Antibody variants against the competence protein PilW

The target is competence protein PilW from Thermus: MAEKGLRLSGTLLGPVSVAILESKEGYLVVPAGSPIPGTEAVVRQVEEGSVTLALKEETLNLSLVQAGGGQ

The starting antibody Fv, with heavy (HC) and light (LC) chains each numbered sequentially, is: VH: QVQLVQSGAEVKKPGASVKVSCKASGYTFTYSYMHWVRQAPGQGLEWMGYIAPGYGYTNYHQNFKDRVTMTRDTSISTAYMELSRLRSDDTAVYYCARLDAWVKKENGLDPWGQGTTVTVSS VL: DIVMSQSPSSLSASVGDRVTITCKSSQSFRHSRRPDILFAWYQQKPGKSPKLLIYWASKRASGVPDRFSGSGSGTDFTLTISSLQPEDFATYYCQQKLAQVTFGQGTKLEIK

Predicted structure:
Amino acid sequence: MAEKGLRLSGTLLGPVSVAILESKEGYLVVPAGSPIPGTEAVVRQVEEGSVTLALKEETLNLSLVQAGGGQ
Amino acid sequence: QVQLVQSGAEVKKPGASVKVSCKASGYTFTYSYMHWVRQAPGQGLEWMGYIAPGYGYTNYHQNFKDRVTMTRDTSISTAYMELSRLRSDDTAVYYCARLDAWVKKENGLDPWGQGTTVTVSS
Amino acid sequence: DIVMSQSPSSLSASVGDRVTITCKSSQSFRHSRRPDILFAWYQQKPGKSPKLLIYWASKRASGVPDRFSGSGSGTDFTLTISSLQPEDFATYYCQQKLAQVTFGQGTKLEIK
Repeated sequence: MAEKGLRLSGTLLGPVSVAILESKEGYLVVPAGSPIPGTEAVVRQVEEGSVTLALKEETLNLSLVQAGGGQ
Repeated sequence: QVQLVQSGAEVKKPGASVKVSCKASGYTFTYSYMHWVRQAPGQGLEWMGYIAPGYGYTNYHQNFKDRVTMTRDTSISTAYMELSRLRSDDTAVYYCARLDAWVKKENGLDPWGQGTTVTVSS
Repeated sequence: DIVMSQSPSSLSASVGDRVTITCKSSQSFRHSRRPDILFAWYQQKPGKSPKLLIYWASKRASGVPDRFSGSGSGTDFTLTISSLQPEDFATYYCQQKLAQVTFGQGTKLEIK
């Protein structure tokens, strides 16, 4: 998980919320509740501008990346 | 070459079930999603759902969730779609299609299987 | 549910024509920096499986001629064929990928 340099690039809230994740491997569009392919992590919760991941007994919170600022 | 090869055509009666297989080769099966899409005669594409093969996580369209089951056998890189309580309007070509999970270059449903014709008639 | 509205539903054109097909999504995106990665176009010829044509709204898939181009952002997307060839007569579908996948209803491109 952490070795991939995972970042949050976007969120879309709805009946099933979606996160857009970014890493060196590219982009991943993943709904809340979905496992992250190639890892042991699961998307636990997607909120406006943030996502909570579950990895075993740990949680990780990612917030929308500030560096790309523009819309 | 990435390939998806589907099982052969099926003729079924209303009320029966059908199970279509999709054998994958040429890529790491657990690093992609397998989508199922159907197309009734003369109609457009209708998305049914996908399976993420790692945990067997599935995501079904609401119209199918009470009748469809998607599974996989990772030891033979094969995905399955089973549709129960068939009706005549389930007559269609059923496709499997791969979506790479991590997108570095191309991202979309590619490739598609050759399609499996399912005919439901009395 | 997300609706993808394609326009037109069918189109007659001649070889050499410039053709534009549009697709509108019923849902806009908040906090997404890359709404384009959610969007693709497919080509389907009679009796064949669909074939990926454009991904990320504007990128051509491998082997797709440069006369095909895609553009758009937010909710409005277009596919343009700059000079129609005989092999381009087919049905075209737009697609949006979120938690689930939605296809447009299709645009049948026929020879005039």

Every structure and binding outcome here comes from prediction rather than measurement.

1. LC R34W, in CDR-L1, underperforms the starting sequence in silico. The arginine lies against target Tyr27 and hydrogen-bonds to it, whereas the tryptophan variant has no reliably predicted binding mode. A bulky, rigid indole may fit poorly here. The starting design remains the parent sequence.

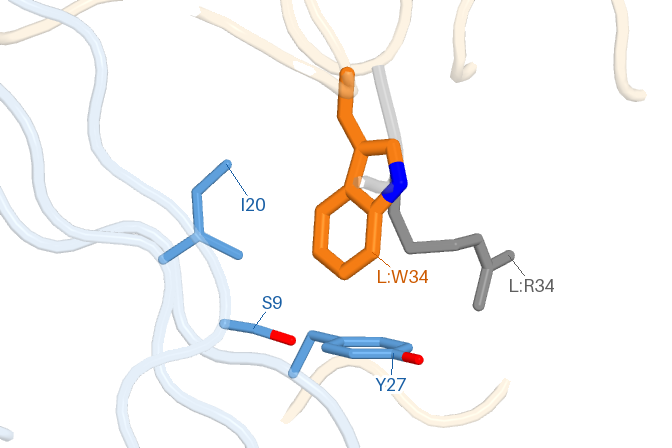
LC R34W, with the old side chain in gray, the new one in orange and target Ser9, Ile20 and Tyr27 in blue. Each close-up shows one of several predicted models, with close polar atoms joined by dashes; some don't hold up in repeat predictions, and the text doesn't count them.

2. HC V103A, in CDR-H3, matches the parent sequence in silico. Valine only grazes target Glu25 and Tyr27, and alanine brushes the same residues along with Gly26. The extra methyl groups of valine appear to contribute little, and the substitution is not kept.

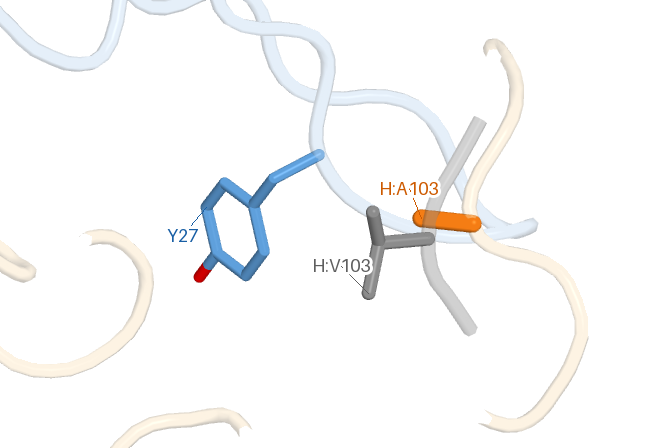
HC V103A beside target Tyr27.

3. With LC S28Y, in CDR-L1, the design performs on par with the parent sequence. Serine skims target Leu12, while tyrosine finds no consistent partner, which suggests a peripheral position. Elsewhere, HC Tyr55 gains a hydrogen bond to the backbone of target Thr39, without evident benefit. Serine stays.

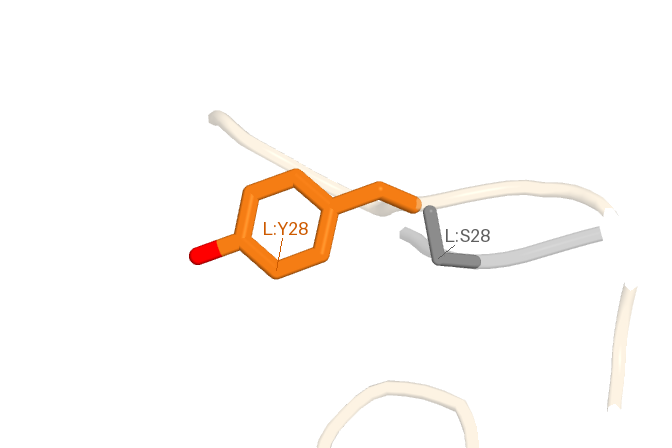
LC S28Y, with no target residue near enough to draw.

4. LC K97M, in CDR-L3, underperforms by a wide margin in silico. Lysine makes only glancing contact with target Val29, yet with methionine the complex cannot be modelled with confidence. That faint contact does not explain the drop; the charged amine might instead help organize the antibody's own loops.

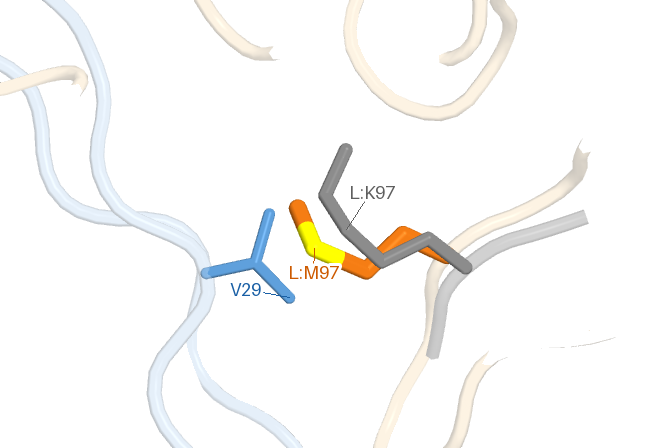
LC K97M next to target Val29.

5. HC V103A and LC H31Y together outperform the parent sequence in silico, and both are carried forward. The alanine only brushes target Glu25 and Gly26. In CDR-L1, tyrosine rests against target Glu48 and hydrogen-bonds to it, as histidine does, and HC Trp102 gains contact with target Lys4. Since V103A alone is neutral, tyrosine is the likelier contributor, perhaps because its hydroxyl meets the carboxylate at a better distance.

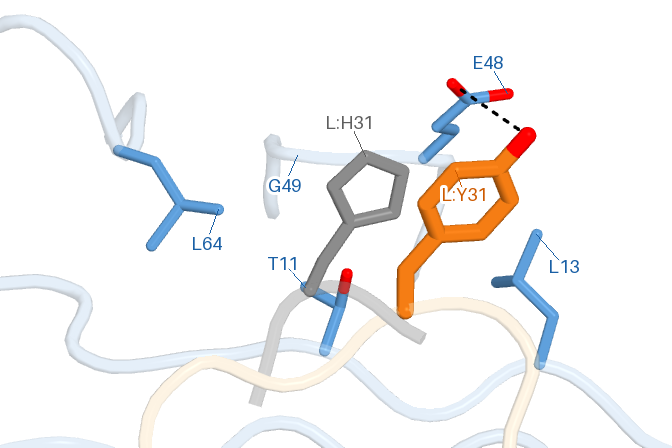
LC H31Y among target Thr11, Leu13, Glu48, Gly49 and Leu64.

6. LC L98N, in CDR-L3, underperforms the new parent sequence. Leucine presses against target Leu12, but asparagine sits only loosely near target Leu12, Val18 and Val29. A polar amide is probably a poor match for this greasy patch. HC Trp102 also loses contact with target Lys4 and Ser23, and HC Thr30 loses its backbone hydrogen bond with target Gly38.

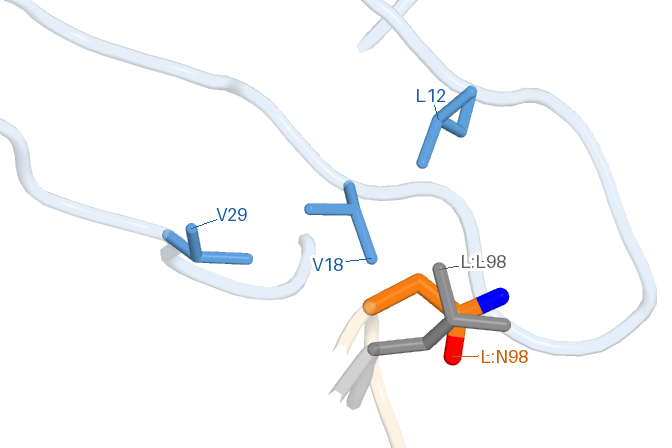
LC L98N facing target Leu12, Val18 and Val29.

7. This round tries HC Y57R, in CDR-H2, which strongly underperforms in silico. Tyrosine lies across the target loop of Gly33, Ser34 and Pro35, and with arginine no dependable complex emerges. Aromatic rings stack well on proline and exposed backbone, a role that a flexible, charged chain seems unable to fill here.

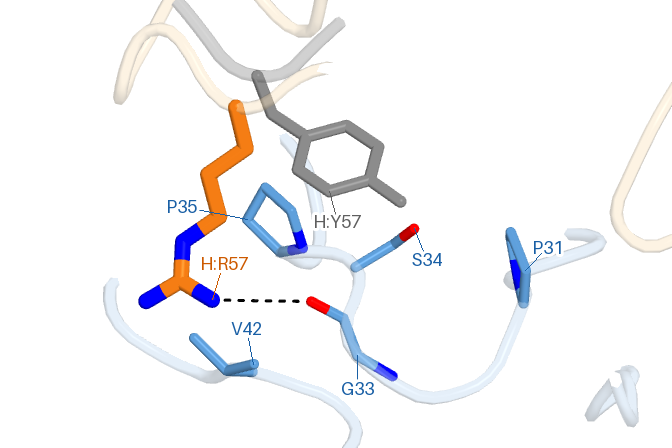
HC Y57R near target Pro31, Gly33, Ser34 and Pro35.

8. LC R33Y, in CDR-L1, underperforms the parent sequence. It removes a positive charge close to target Arg7 and sets a ring against target Ser9. HC Ala103 also gains a backbone hydrogen bond with target Tyr27, and LC Ile37 reaches target Val29, while HC Trp102 loses target Ser23. Most of this looks favorable, so the contacts leave the result unexplained.

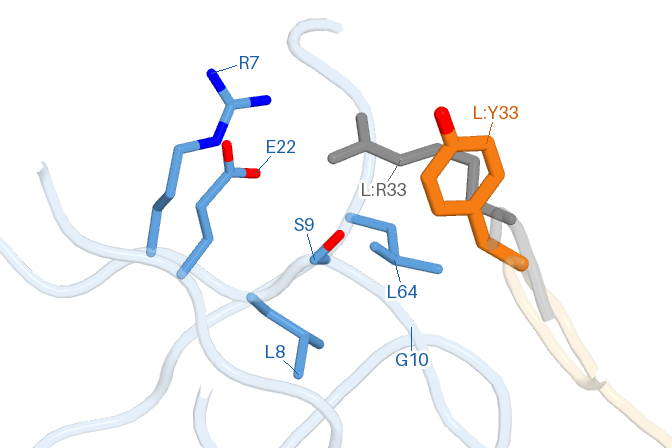
LC R33Y with nearby target residues, including Arg7, Ser9 and Leu64.

9. In silico, HC Y57S underperforms the parent sequence. Where tyrosine covers target Gly33, Ser34 and Pro35, serine scarcely reaches the proline, so it is probably too small for this surface. A salt bridge appears between LC Arg30 and target Glu48, but the backbone bond from HC Thr30 to target Gly38 disappears.

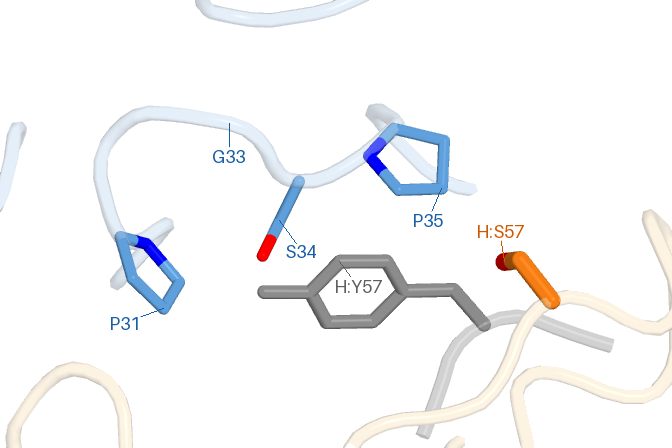
HC Y57S beside target Pro31, Gly33, Ser34 and Pro35.

10. Pairing HC A101V, in CDR-H3, with LC I37L, in CDR-L1, gives a design that underperforms in silico. Both positions keep their partners: target Leu28 and Pro37 for the first, target Tyr27 for the second. HC Tyr33 gains hydrogen bonds to target Ser34 and the Pro35 backbone, while LC Tyr31 stops resting against target Glu48. The altered shapes may shift the fit, but neither substitution can be singled out.

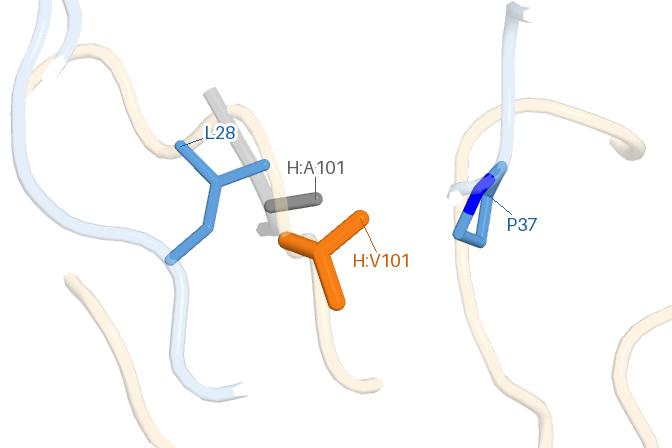
HC A101V next to target Leu28 and Pro37.

11. LC Y31F underperforms the parent sequence. Phenylalanine still lies against target Glu48, but it lacks the hydroxyl needed for the hydrogen bond. Histidine and tyrosine both make that bond, so a donor appears to matter here. The contacts of HC Thr30 with target Gly38 and HC Trp102 with target Ser23 are also lost.

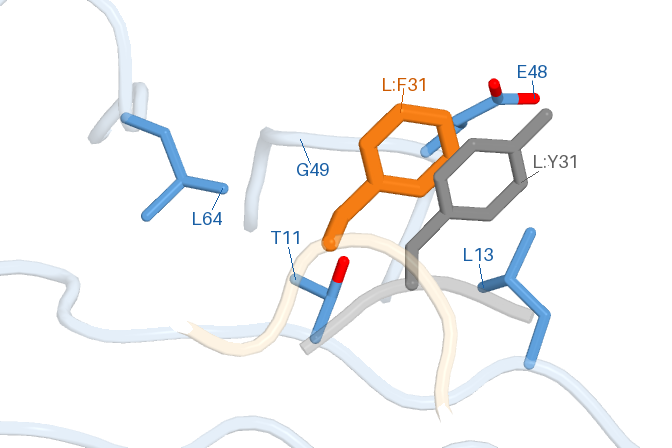
LC Y31F among target Thr11, Leu13, Glu48, Gly49 and Leu64.

12. Combined, HC Y33E, in CDR-H1, and HC Y57H underperform severely in silico. In the parent sequence, HC Tyr33 covers target Pro37 and HC Tyr57 covers target Gly33 through Pro35; the variant cannot be placed reliably on the target. Smaller, more polar side chains probably suit this proline-rich loop poorly, though the round does not separate their effects.

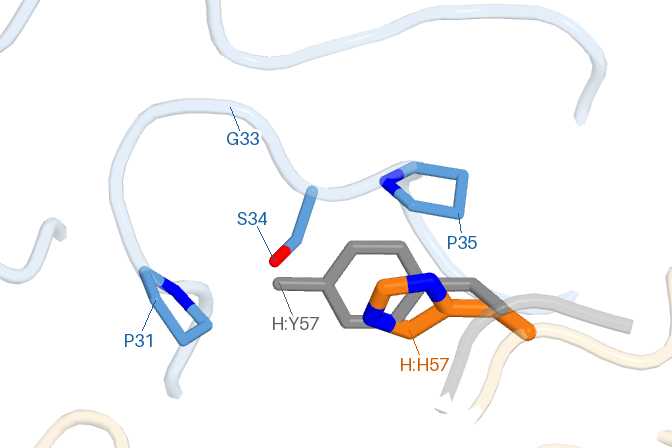
HC Y57H near target Pro31, Gly33, Ser34 and Pro35.

13. HC W102F, in CDR-H3, greatly underperforms the parent sequence. Tryptophan nestles among target Lys4, Leu6, Ser23, Leu28, Ile36 and Thr39 and hydrogen-bonds to the backbone of target Pro37. With phenylalanine, the prediction settles on no convincing arrangement. The smaller ring offers less surface and has no NH donor, and either loss could matter.

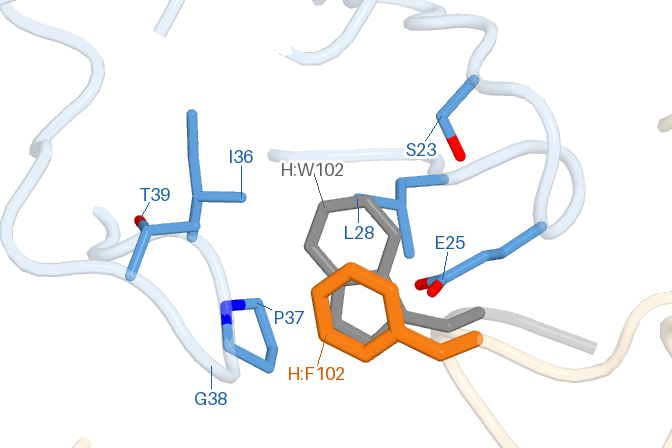
HC W102F amid target residues including Ser23, Leu28, Ile36, Pro37 and Thr39.

14. HC D100K, in CDR-H3, outperforms by a wide margin in silico and joins the parent sequence. Neither aspartate nor lysine touches the target consistently, so the effect is presumably indirect, perhaps through the charge reversal repositioning nearby loops. HC Tyr55 now leans on target Pro37 and hydrogen-bonds to the backbone of target Ile36 and Gly38. Meanwhile, HC Tyr33 leaves target Pro37 and HC Thr30 gives up its bond with target Gly38.

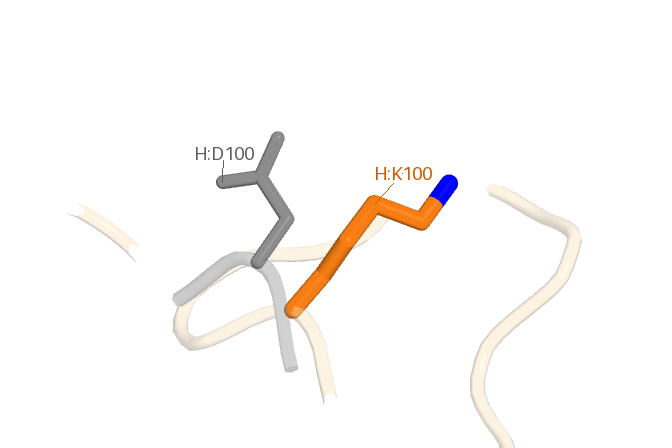
HC D100K, with no target residue within drawing range.

15. LC R34Q comes out level with the updated parent sequence and is not adopted. Glutamine gives up arginine's packing and hydrogen bond with target Tyr27, so these seem dispensable here. Other CDR-L1 contacts shift, possibly in compensation: LC Arg30 engages target Leu13, and LC Tyr31 meets target Leu12 while losing its packing with target Glu48 and its backbone bond with target Thr11.

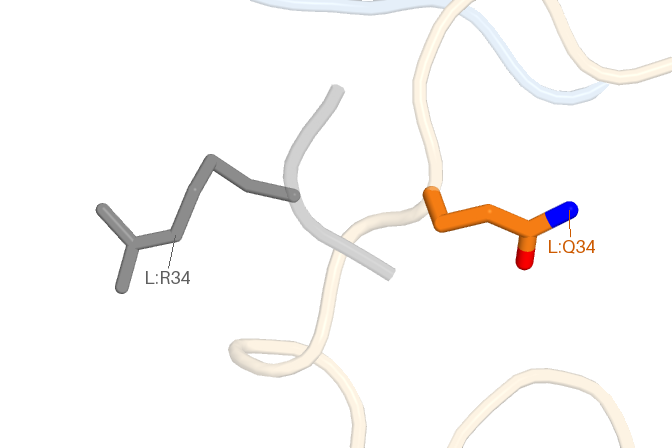
LC R34Q, with the old binder laid onto the new pose and no target residue close enough to show.

16. HC A52L, in CDR-H2, outperforms the parent sequence in silico and is kept. Alanine has no lasting contact with the target, whereas leucine reaches target Pro37. The longer nonpolar side chain plausibly fills space against the proline ring. LC Arg33 also no longer sits close to the like charge of target Arg7.

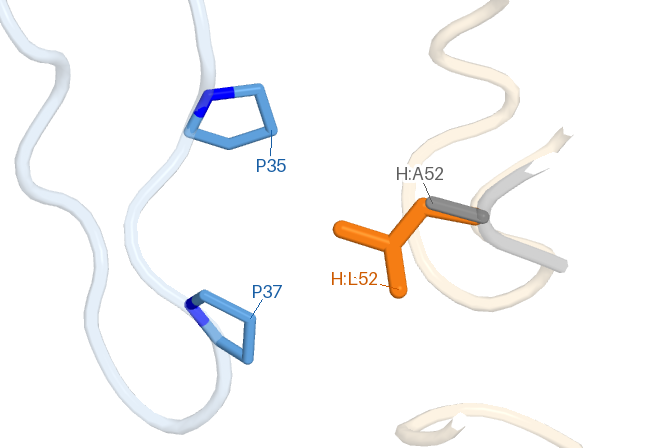
HC A52L beside target Pro35 and Pro37.

17. LC R34H performs about as well as the parent sequence, so arginine stays. Histidine keeps the packing against target Tyr27 without the hydrogen bond, and LC Ile37 picks up target Ile20. With glutamine and histidine both tolerated, tryptophan's result more likely reflects its bulk than a lost bond, although it comes from an earlier parent sequence.

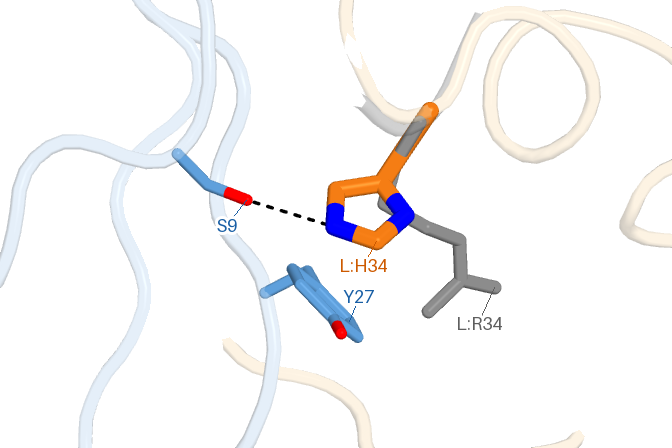
LC R34H near target Ser9 and Tyr27.

The best design carries HC A52L, HC D100K, HC V103A and LC H31Y, and it far outperforms the start in silico, with a confidently predicted interface: VH: QVQLVQSGAEVKKPGASVKVSCKASGYTFTYSYMHWVRQAPGQGLEWMGYILPGYGYTNYHQNFKDRVTMTRDTSISTAYMELSRLRSDDTAVYYCARLKAWAKKENGLDPWGQGTTVTVSS VL: DIVMSQSPSSLSASVGDRVTITCKSSQSFRYSRRPDILFAWYQQKPGKSPKLLIYWASKRASGVPDRFSGSGSGTDFTLTISSLQPEDFATYYCQQKLAQVTFGQGTKLEIK

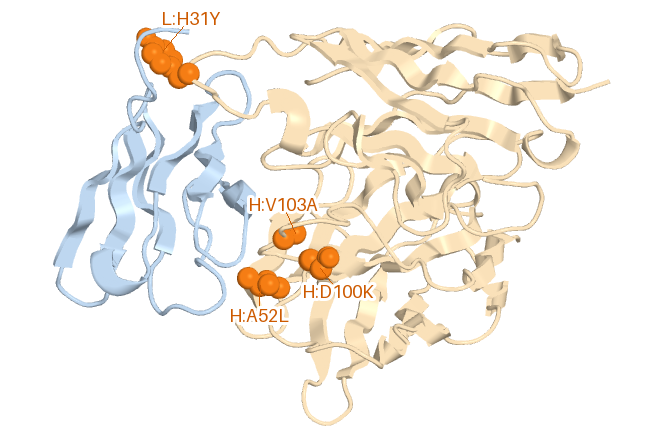
The whole final complex, with the target in pale blue, the binder in pale orange and side chains that differ from the start as orange spheres.

Against PilW, the predictions favor aromatic and nonpolar side chains along the target loop from Gly33 to Thr39. HC Tyr57 covers the stretch ending at target Pro35, HC Leu52 meets target Pro37, and HC Tyr55 touches both prolines while hydrogen-bonding to the loop's backbone. HC Trp102 appears to be an anchor, with a broad ring against target Leu6, Leu28 and their neighbors and a hydrogen bond to the backbone of target Pro37.

On the light chain, the predictions favor a ring with a hydrogen-bond donor at LC 31, facing target Glu48, and a hydrophobic residue at LC 98, by target Leu12 and Val18. Lysine is preferred at both LC 97 and HC 100 despite little or no direct contact. LC 28 and HC 103 accept the alternatives tried, and LC 34 takes arginine, glutamine or histidine.

For predicted binding, the changes to avoid are shrinking HC Trp102, removing the ring of HC Tyr57 or the hydroxyl of LC Tyr31, and making LC 98 polar, along with methionine at LC 97, tyrosine at LC 33 and tryptophan at LC 34.